Scientist: What surface of the target does this nanobody cover? The target is the Ragulator complex protein LAMTOR5 homolog from Ixodes scapularis.

Target sequence: MEAPLVKCLDEILDSGAVGVICADKDGLALHSAGQVQLRAAGVITALASLAKQIDPSCDTTPTIHLESDSLDVYIQQKEQVSLAVYSTPKK

Starting nanobody: EVQLVESGGGLVQPGRSLTLSCAASGSTFGINRDGWYRQAPGKQRELVAAIFLYQEHYADSVKGRFTISRDNAKNSIYLQMNSLRPEDTALYYCARTDFLDRGLEYWGQGTQVTVSS

The predicted pose of the binder on its target:
């Protein structure tokens, strides 16, 4: 799992992200790359878990998009893994 | 099962426009990199345009003429091709990299674009 995951995170950065965190179901960072703070892994996982409650009848996991003046964050959870991608704001 | 289906190809005269569409099914939108690639006879497949989140990338040969876009509600990817040239003649593929699924790549079967008089 280590090599394919590392390659995946590298591809995310090469696609234009400034940072990425992958966390397990308990909020522990599995891997990260770029400009991120590992302590956010727990918050990312909690946000993804709470987002499922908005429409519990939906089979698909929602994607969370947080916009700010300095940073955008995209969070999605699948199969007990949470992925957070940090990007520059859309202009 | 994830499937990508391209449409919108055809025969057009130089200088005209086409819009390619790629409908994704079997997966929802999410943290994906989507792209259009093309392969002309006797050449290697090349990246034409890619979109990740809101960031777009274009091959130098198509900058200013082609625009990639994505409609998340329809789970669809588009390529607007303006000012078409004979050298744009190729089989055009859409592709999706699903980063949440270990970076798996999904490819369409392609749609032919032919630019000639």
């Amino acid at each position: 799992m280590e090599a394919p995951l590392v390659k995946c995170l590298d591809e995310i950065l090469d696609s234009g992200a400034v940072g990425v965190i992958c966390a397990d179901k308990d909020g522990l960072a599995l891997h990260s790359a770029g400009q991120v703070q590992l302590r956010a892994a727990g918050v990312i996982t909690a946000l993804a878990s709470l987002a499922k409650q908005i429409d519990p009848s939906c089979d698909t996991t929602p994607t969370i998009h947080l916009e700010s003046d300095s940073l955008d964050v995209y969070i999605q959870q699948k199969e007990q893994v949470s992925l957070a991608v940090y990007s520059t704001p859309k202009k | 099962e994830v499937q990508l289906v391209e449409s919108g190809g055809g025969l057009v005269q130089p200088g005209r426009s086409l819009t390619l569409s790629c409908a994704a099914s079997g997966s929802t939108f999410g943290i994906n990199r989507d792209g259009w690639y093309r392969q002309a006879p006797g050449k290697q497949r090349e990246l034409v345009a890619a979109i990740f989140l809101y960031q777009e990338h274009y091959a130098d040969s198509v900058k200013g003429r082609f625009t990639i876009s994505r409609d998340n509600a329809k789970n669809s990817i588009y390529l607007q091709m303006n000012s078409l040239r004979p050298e744009d003649t190729a089989l055009y593929y859409c592709a999706r990299t699903d980063f949440l699924d270990r970076g798996l790549e999904y490819w369409g079967q392609g749609t032919q674009v032919t630019v000639s008089s």

Colleague: It covers a largely hydrophobic patch where a target helix, bearing C8, I12 and S15, meets strands bearing Y74, L83 and V85. The target's E11, K78 and K90 add charge around it. Numbering is sequential along each chain, not by an antibody scheme. Every structure and binding effect here is predicted by computation, not measured.

Scientist: With the starting nanobody as the baseline, what does Q55D in CDR2 do?

Colleague: Predicted affinity is slightly lower. The binder's Q55 lies against the target's G16 and hydrogen-bonds to S87 and T88. A shorter, charged aspartate may not keep those bonds, but the mutant cannot be placed reliably enough to tell.

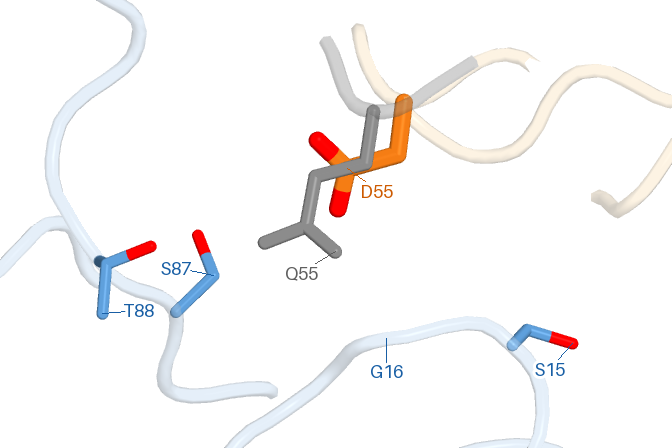
Q55D near the target's S15, G16, S87 and T88, with the old side chain gray, the new one orange and target residues blue. Here and below, any dashes link polar atoms that lie close in one sampled model; the text goes by what most predictions agree on, which may be fewer bonds.

Scientist: And Y54H, next door?

Colleague: It is predicted to stabilize the complex slightly and becomes the baseline. Tyrosine touches the target's H65 and K90, while the smaller histidine keeps only K90. The binder's Q55 also loses its bond to the target's T88, so the contacts do not explain the gain.

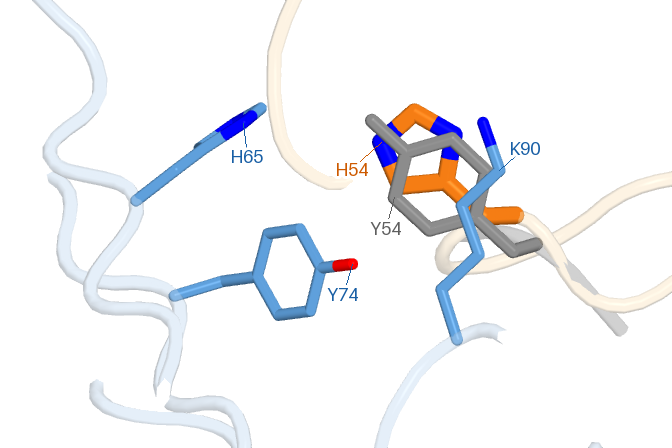
Y54H beside the target's H65, Y74 and K90.

Scientist: What about Q55N together with L100G and R102F in CDR3?

Colleague: Predicted affinity is far higher, and all three mutations are carried forward. R102 only grazes the target's P4 and C8, whereas F102 settles against its V81. G100 gives up most of leucine's packing with the target's Q76, K78 and L83, and N55 loses the bond to its S87. Elsewhere, the binder's L53 reaches the target's A17, H54 hydrogen-bonds to D72, and D101 meets K78. A nonpolar ring and a more flexible loop may improve the fit, but no single mutation can be credited.

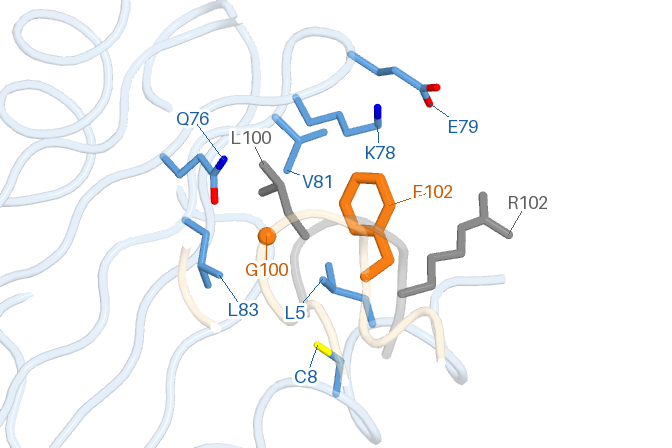
L100G and R102F among the target's C8, Q76, K78, V81 and L83.

Scientist: How does F52E in CDR2 fare with F99M and G103L in CDR3?

Colleague: That set is predicted to destabilize the complex greatly. In the baseline, F52 covers the target's I12 and S15, F99 covers its E11 and I12, and G103 brushes its C8. The mutant has no dependable modelled position. Removing both rings from the helix and putting a charge by I12 could be costly, though the effects cannot be separated.

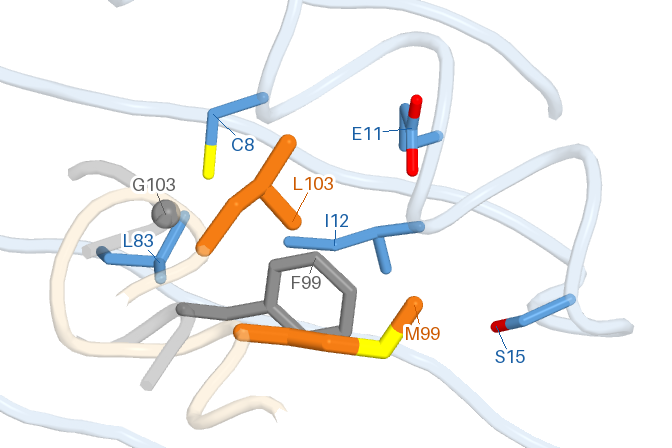
F99M and G103L near the target's C8, E11, I12 and S15.

Scientist: What happens with L104K in CDR3?

Colleague: Predicted affinity is slightly higher, so K104 joins the baseline. Neither leucine nor lysine makes a lasting contact with the target, which leaves this small gain unexplained.

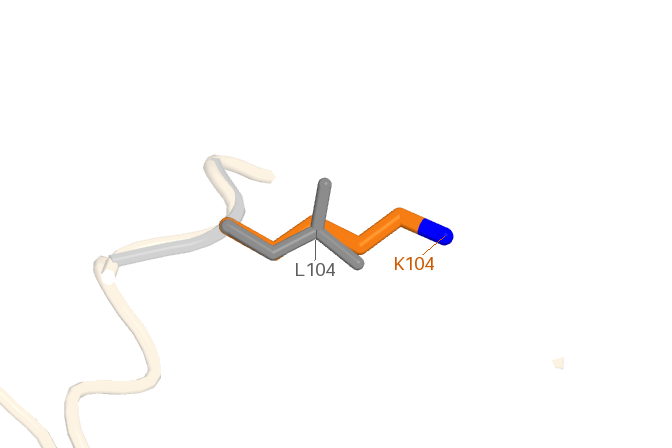
L104K, with no target residue close enough to be drawn.

Scientist: Suppose CDR2 takes F52L, H54F and N55L at once.

Colleague: Predicted affinity is far lower. The baseline's H54 hydrogen-bonds to the target's D72, and its N55 now bonds to the backbone of the target's G16. Nonpolar side chains can make neither bond, and L52 offers the helix less surface. That reasoning is only chemical, since the mutant's placement is uncertain.

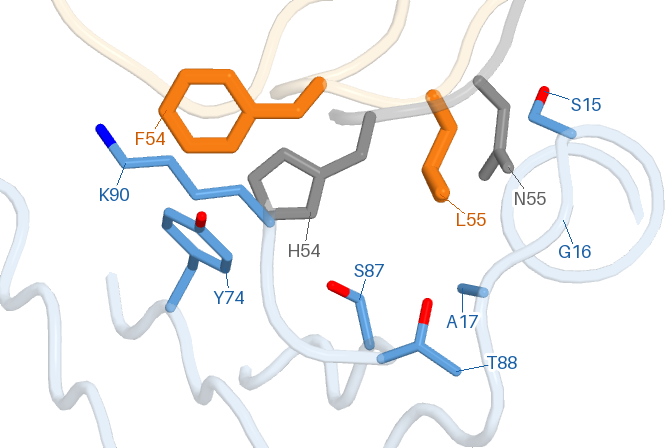
H54F and N55L near the target's G16, Y74, S87 and K90.

Scientist: And F52L alone?

Colleague: Even alone, it is predicted to destabilize the complex greatly. Leucine still touches the target's I12 and S15. The binder's F29 gains contact with the target's T63 and Y74, while R33 stops packing against its E11. With the partners of position 52 unchanged, I infer that the broad, flat ring fits this part of the helix better than a branched chain. This mutation could account for much of the preceding loss.

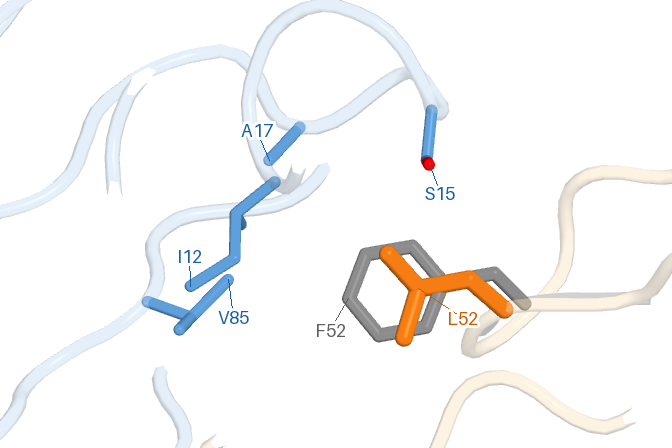
F52L beside the target's I12, S15, A17 and V85.

Scientist: What does D101E do in CDR3?

Colleague: It lowers predicted affinity. Both acids lie against the target's K78, and the longer glutamate adds a salt bridge to it. CDR1 gains some packing too, but the binder's N55 loses its bond to the target's G16. An exposed salt bridge competes with water and may repay too little to offset other changes.

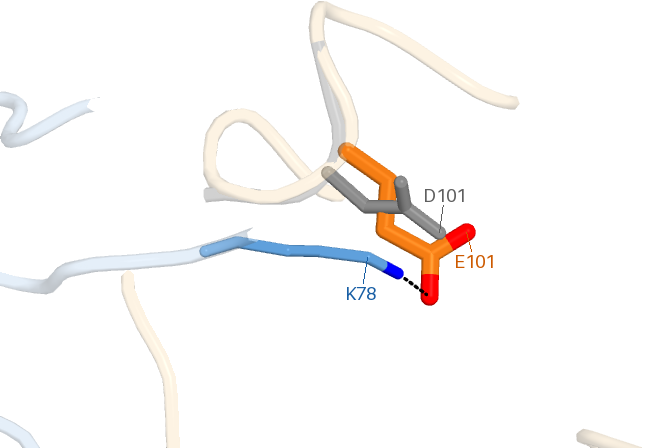
D101E next to the target's K78.

Scientist: What if D101E comes with H54F and F102R?

Colleague: Predicted affinity is far lower than the baseline's. F54 still touches the target's K90 but cannot bond to D72, and R102 only skims its C8 and V81, where F102 packs against V81. The binder's E101 and D98 both form salt bridges with the target's K78. These apparently fail to offset the losses, although each mutation's share is unknown.

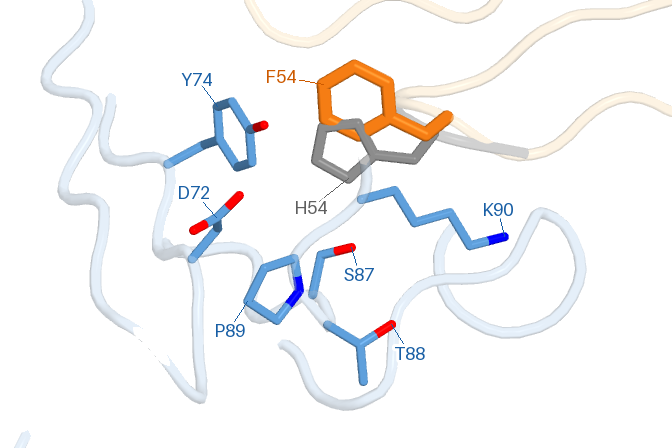
H54F near the target's D72, Y74 and K90.

Scientist: How about H54Y, N55L and G100E?

Colleague: Together they are predicted to destabilize the complex, and the nanobody shifts. Y54 hydrogen-bonds to the target's S87 instead of D72, and L55 trades its backbone bond for packing against the target's S15 and G16. E100 bonds to the target backbone at E79, Q80 and V81, but sits near E79's negative charge. The binder's I31 also leaves the target's Y74 and V85. Repulsion and lost hydrophobic contact may outweigh the new bonds.

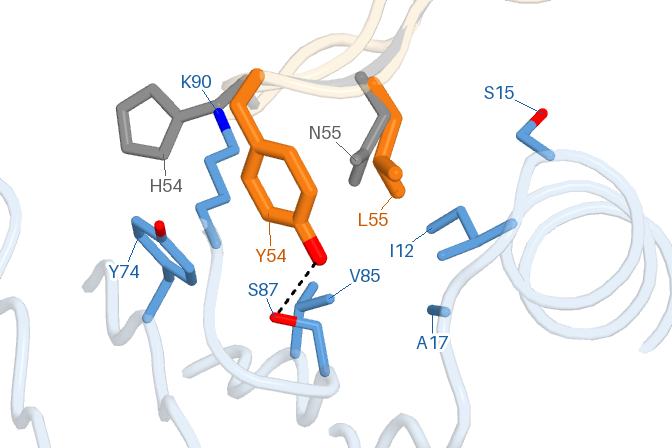
H54Y and N55L near the target's S15, Y74, S87 and K90, with the old binder laid onto the new pose.

Scientist: What does F102M change?

Colleague: Predicted affinity is about the same, and F102 stays. Methionine rests on the target's P4 and L5 instead of V81, which suggests that this nonpolar corner can be covered in more than one way.

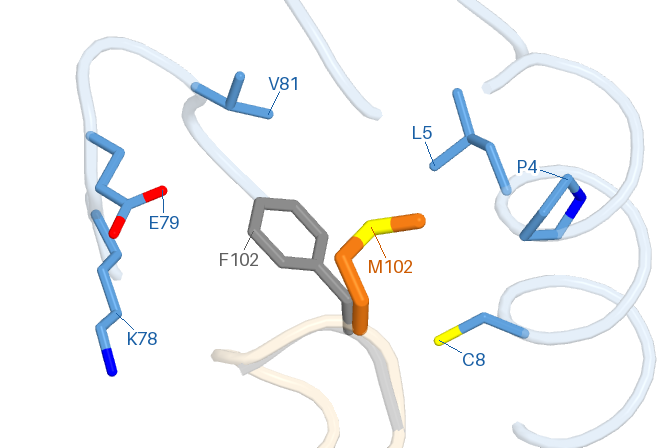
F102M among the target's P4, L5, C8 and V81.

Scientist: And G30H, in CDR1?

Colleague: This mutant has lower predicted affinity. Glycine scarcely reaches the target's T63 and Q76, while histidine packs against T63 and makes a backbone hydrogen bond with Q76. However, the binder's H54 and N55 lose their bonds to the target's D72 and G16, and D101 leaves its K78. Added bulk here may disturb how the other loops sit.

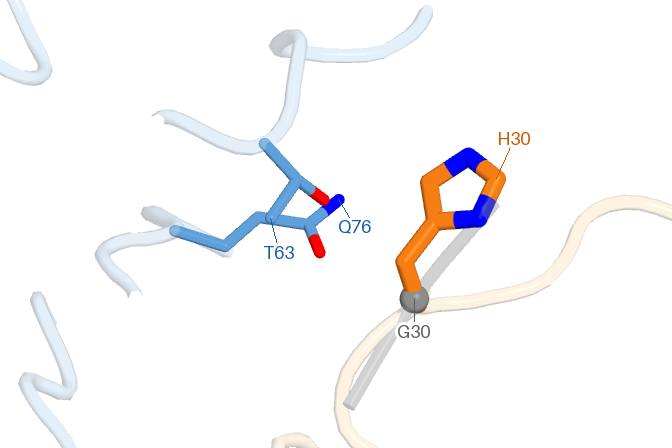
G30H beside the target's T63 and Q76.

Scientist: What comes of H57Q in CDR2 with G100L and F102M?

Colleague: The combination is predicted to destabilize the complex. Position 57 has no stable target contact either way. L100 packs along the target's Q76, Q77, K78 and L83, and M102 against its P4 and L5. CDR1 gains backbone bonds to Q76, but the binder's R33 loses its salt bridge to the target's E11, and H54 its bond to D72. Since F102M alone is neutral, bulk at position 100 is a plausible cause, though it is not isolated.

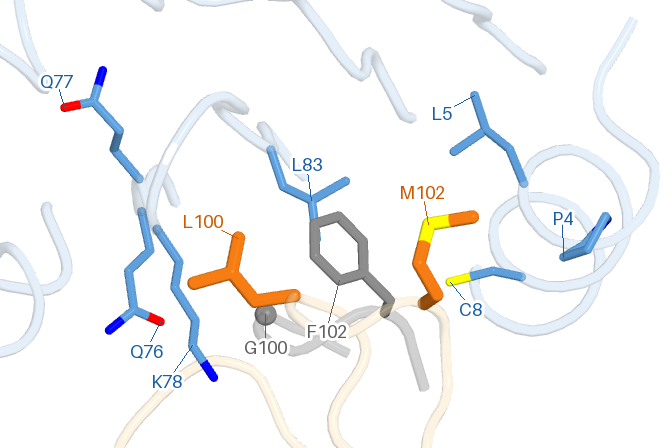
F102M and G100L near the target's P4, L5, Q76, K78 and L83.

Scientist: Back in CDR2, what about H54E?

Colleague: Predicted affinity is essentially unchanged, and the baseline keeps histidine. Glutamate gives up the bond to the target's D72 but stays against K90 and forms a salt bridge with it. One polar interaction seems to replace another.

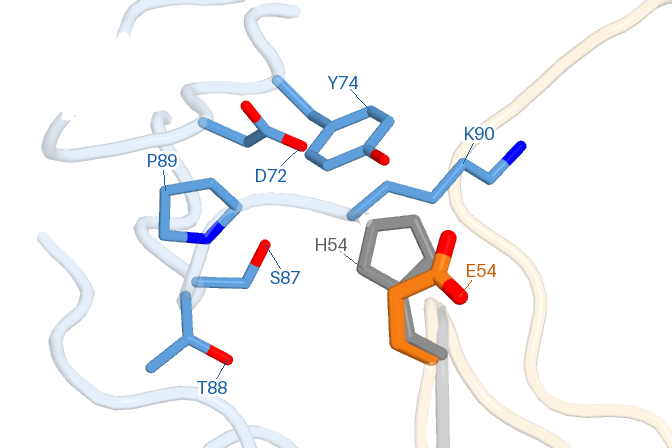
H54E near the target's D72, Y74 and K90.

Scientist: And the opposite charge, H54R?

Colleague: It is predicted to destabilize the complex slightly. Arginine forms salt bridges with the target's E67 and D72 and still touches K90, while the binder's R33 loses its packing with the target's E11. Holding a long, positive side chain beside a lysine may cancel the benefit.

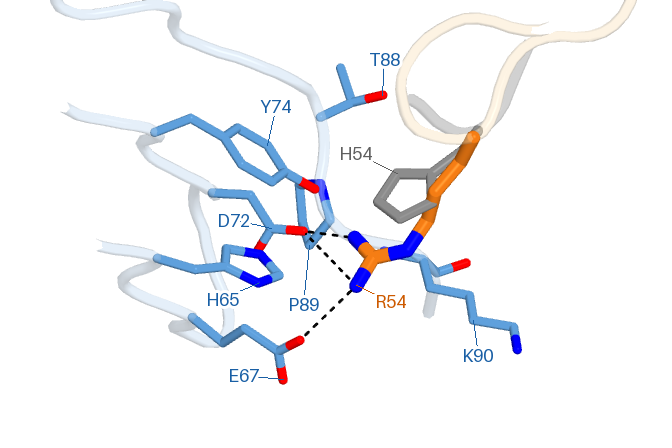
H54R among the target's E67, D72, Y74 and K90.

Scientist: How does H54D compare with the baseline?

Colleague: Its predicted affinity is lower. Aspartate touches the target's K90 but has neither histidine's bond to D72 nor glutamate's salt bridge, perhaps because it is too short. The binder's N55 also switches its bonding from the target's G16 to S15 and K90.

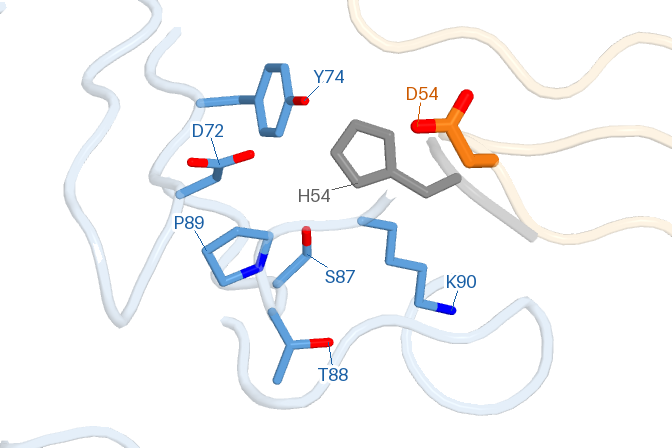
H54D near the target's D72, Y74 and K90.

Scientist: What does N55Q do?

Colleague: Predicted affinity holds about level, so N55 remains. Both amides hydrogen-bond to the backbone of the target's G16, and glutamine also packs against that residue. The binder's L53 gains contact with the target's V85 and S87, while H54 loses its bond to D72. This suggests that Q55N contributes little to the earlier large gain, pointing instead to the accompanying CDR3 pair.

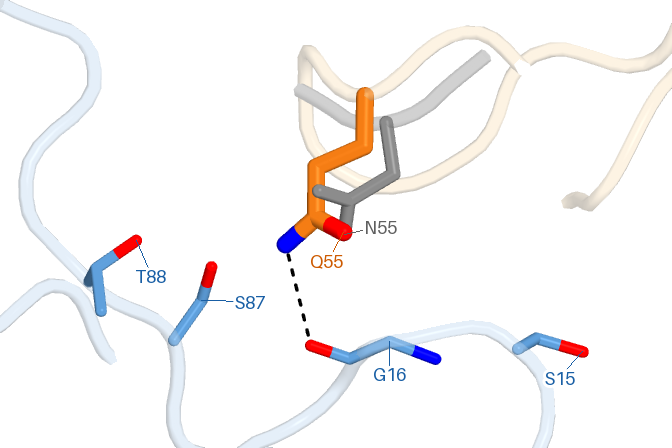
N55Q beside the target's S15, G16, S87 and T88.

Scientist: Which design comes out best overall?

Colleague: The one carrying Y54H, Q55N, L100G, R102F and L104K. Its predicted affinity is far higher than the starting nanobody's, and its interface is modelled with moderate confidence.

Final sequence: EVQLVESGGGLVQPGRSLTLSCAASGSTFGINRDGWYRQAPGKQRELVAAIFLHNEHYADSVKGRFTISRDNAKNSIYLQMNSLRPEDTALYYCARTDFGDFGKEYWGQGTQVTVSS

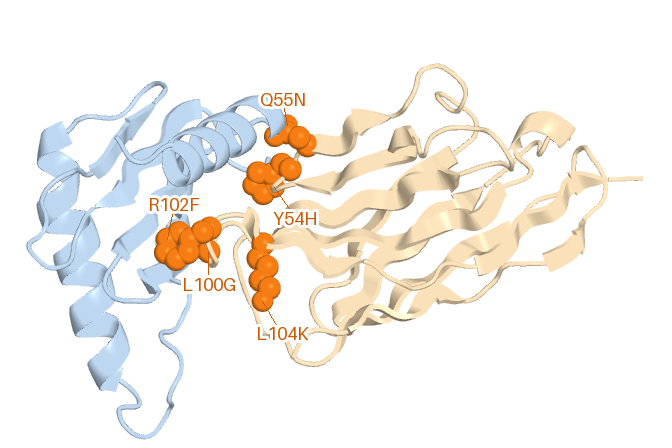
The whole final complex, with the target pale blue, the binder pale orange and side chains that differ from the start as orange spheres.

Scientist: So what does this target want from a binder?

Colleague: The predictions favor a hydrophobic center with polar edges. The binder's F52 and F99 cover the target helix around I12, while I31 and L53 cover the strand surface around its Y74, and R33 pairs with its E11 and S15. Of these, only F52 is mutated alone, and its ring is strongly preferred to leucine.

In CDR3, they favor glycine at 100 together with phenylalanine or methionine at 102, aspartate over glutamate at 101 and, slightly, lysine at 104. In CDR2, position 54 does best with histidine or glutamate, which bond to the target's D72 and K90 respectively, and position 55 with either amide, bonding to the target's G16 backbone.

The things to avoid are losing the ring at 52, histidine in place of G30, aspartate at 54 or, less clearly, 55, and probably bulk at 100 or arginine at 102. A new salt bridge or extra packing is not in itself a reason to expect higher affinity, especially when contacts elsewhere are lost.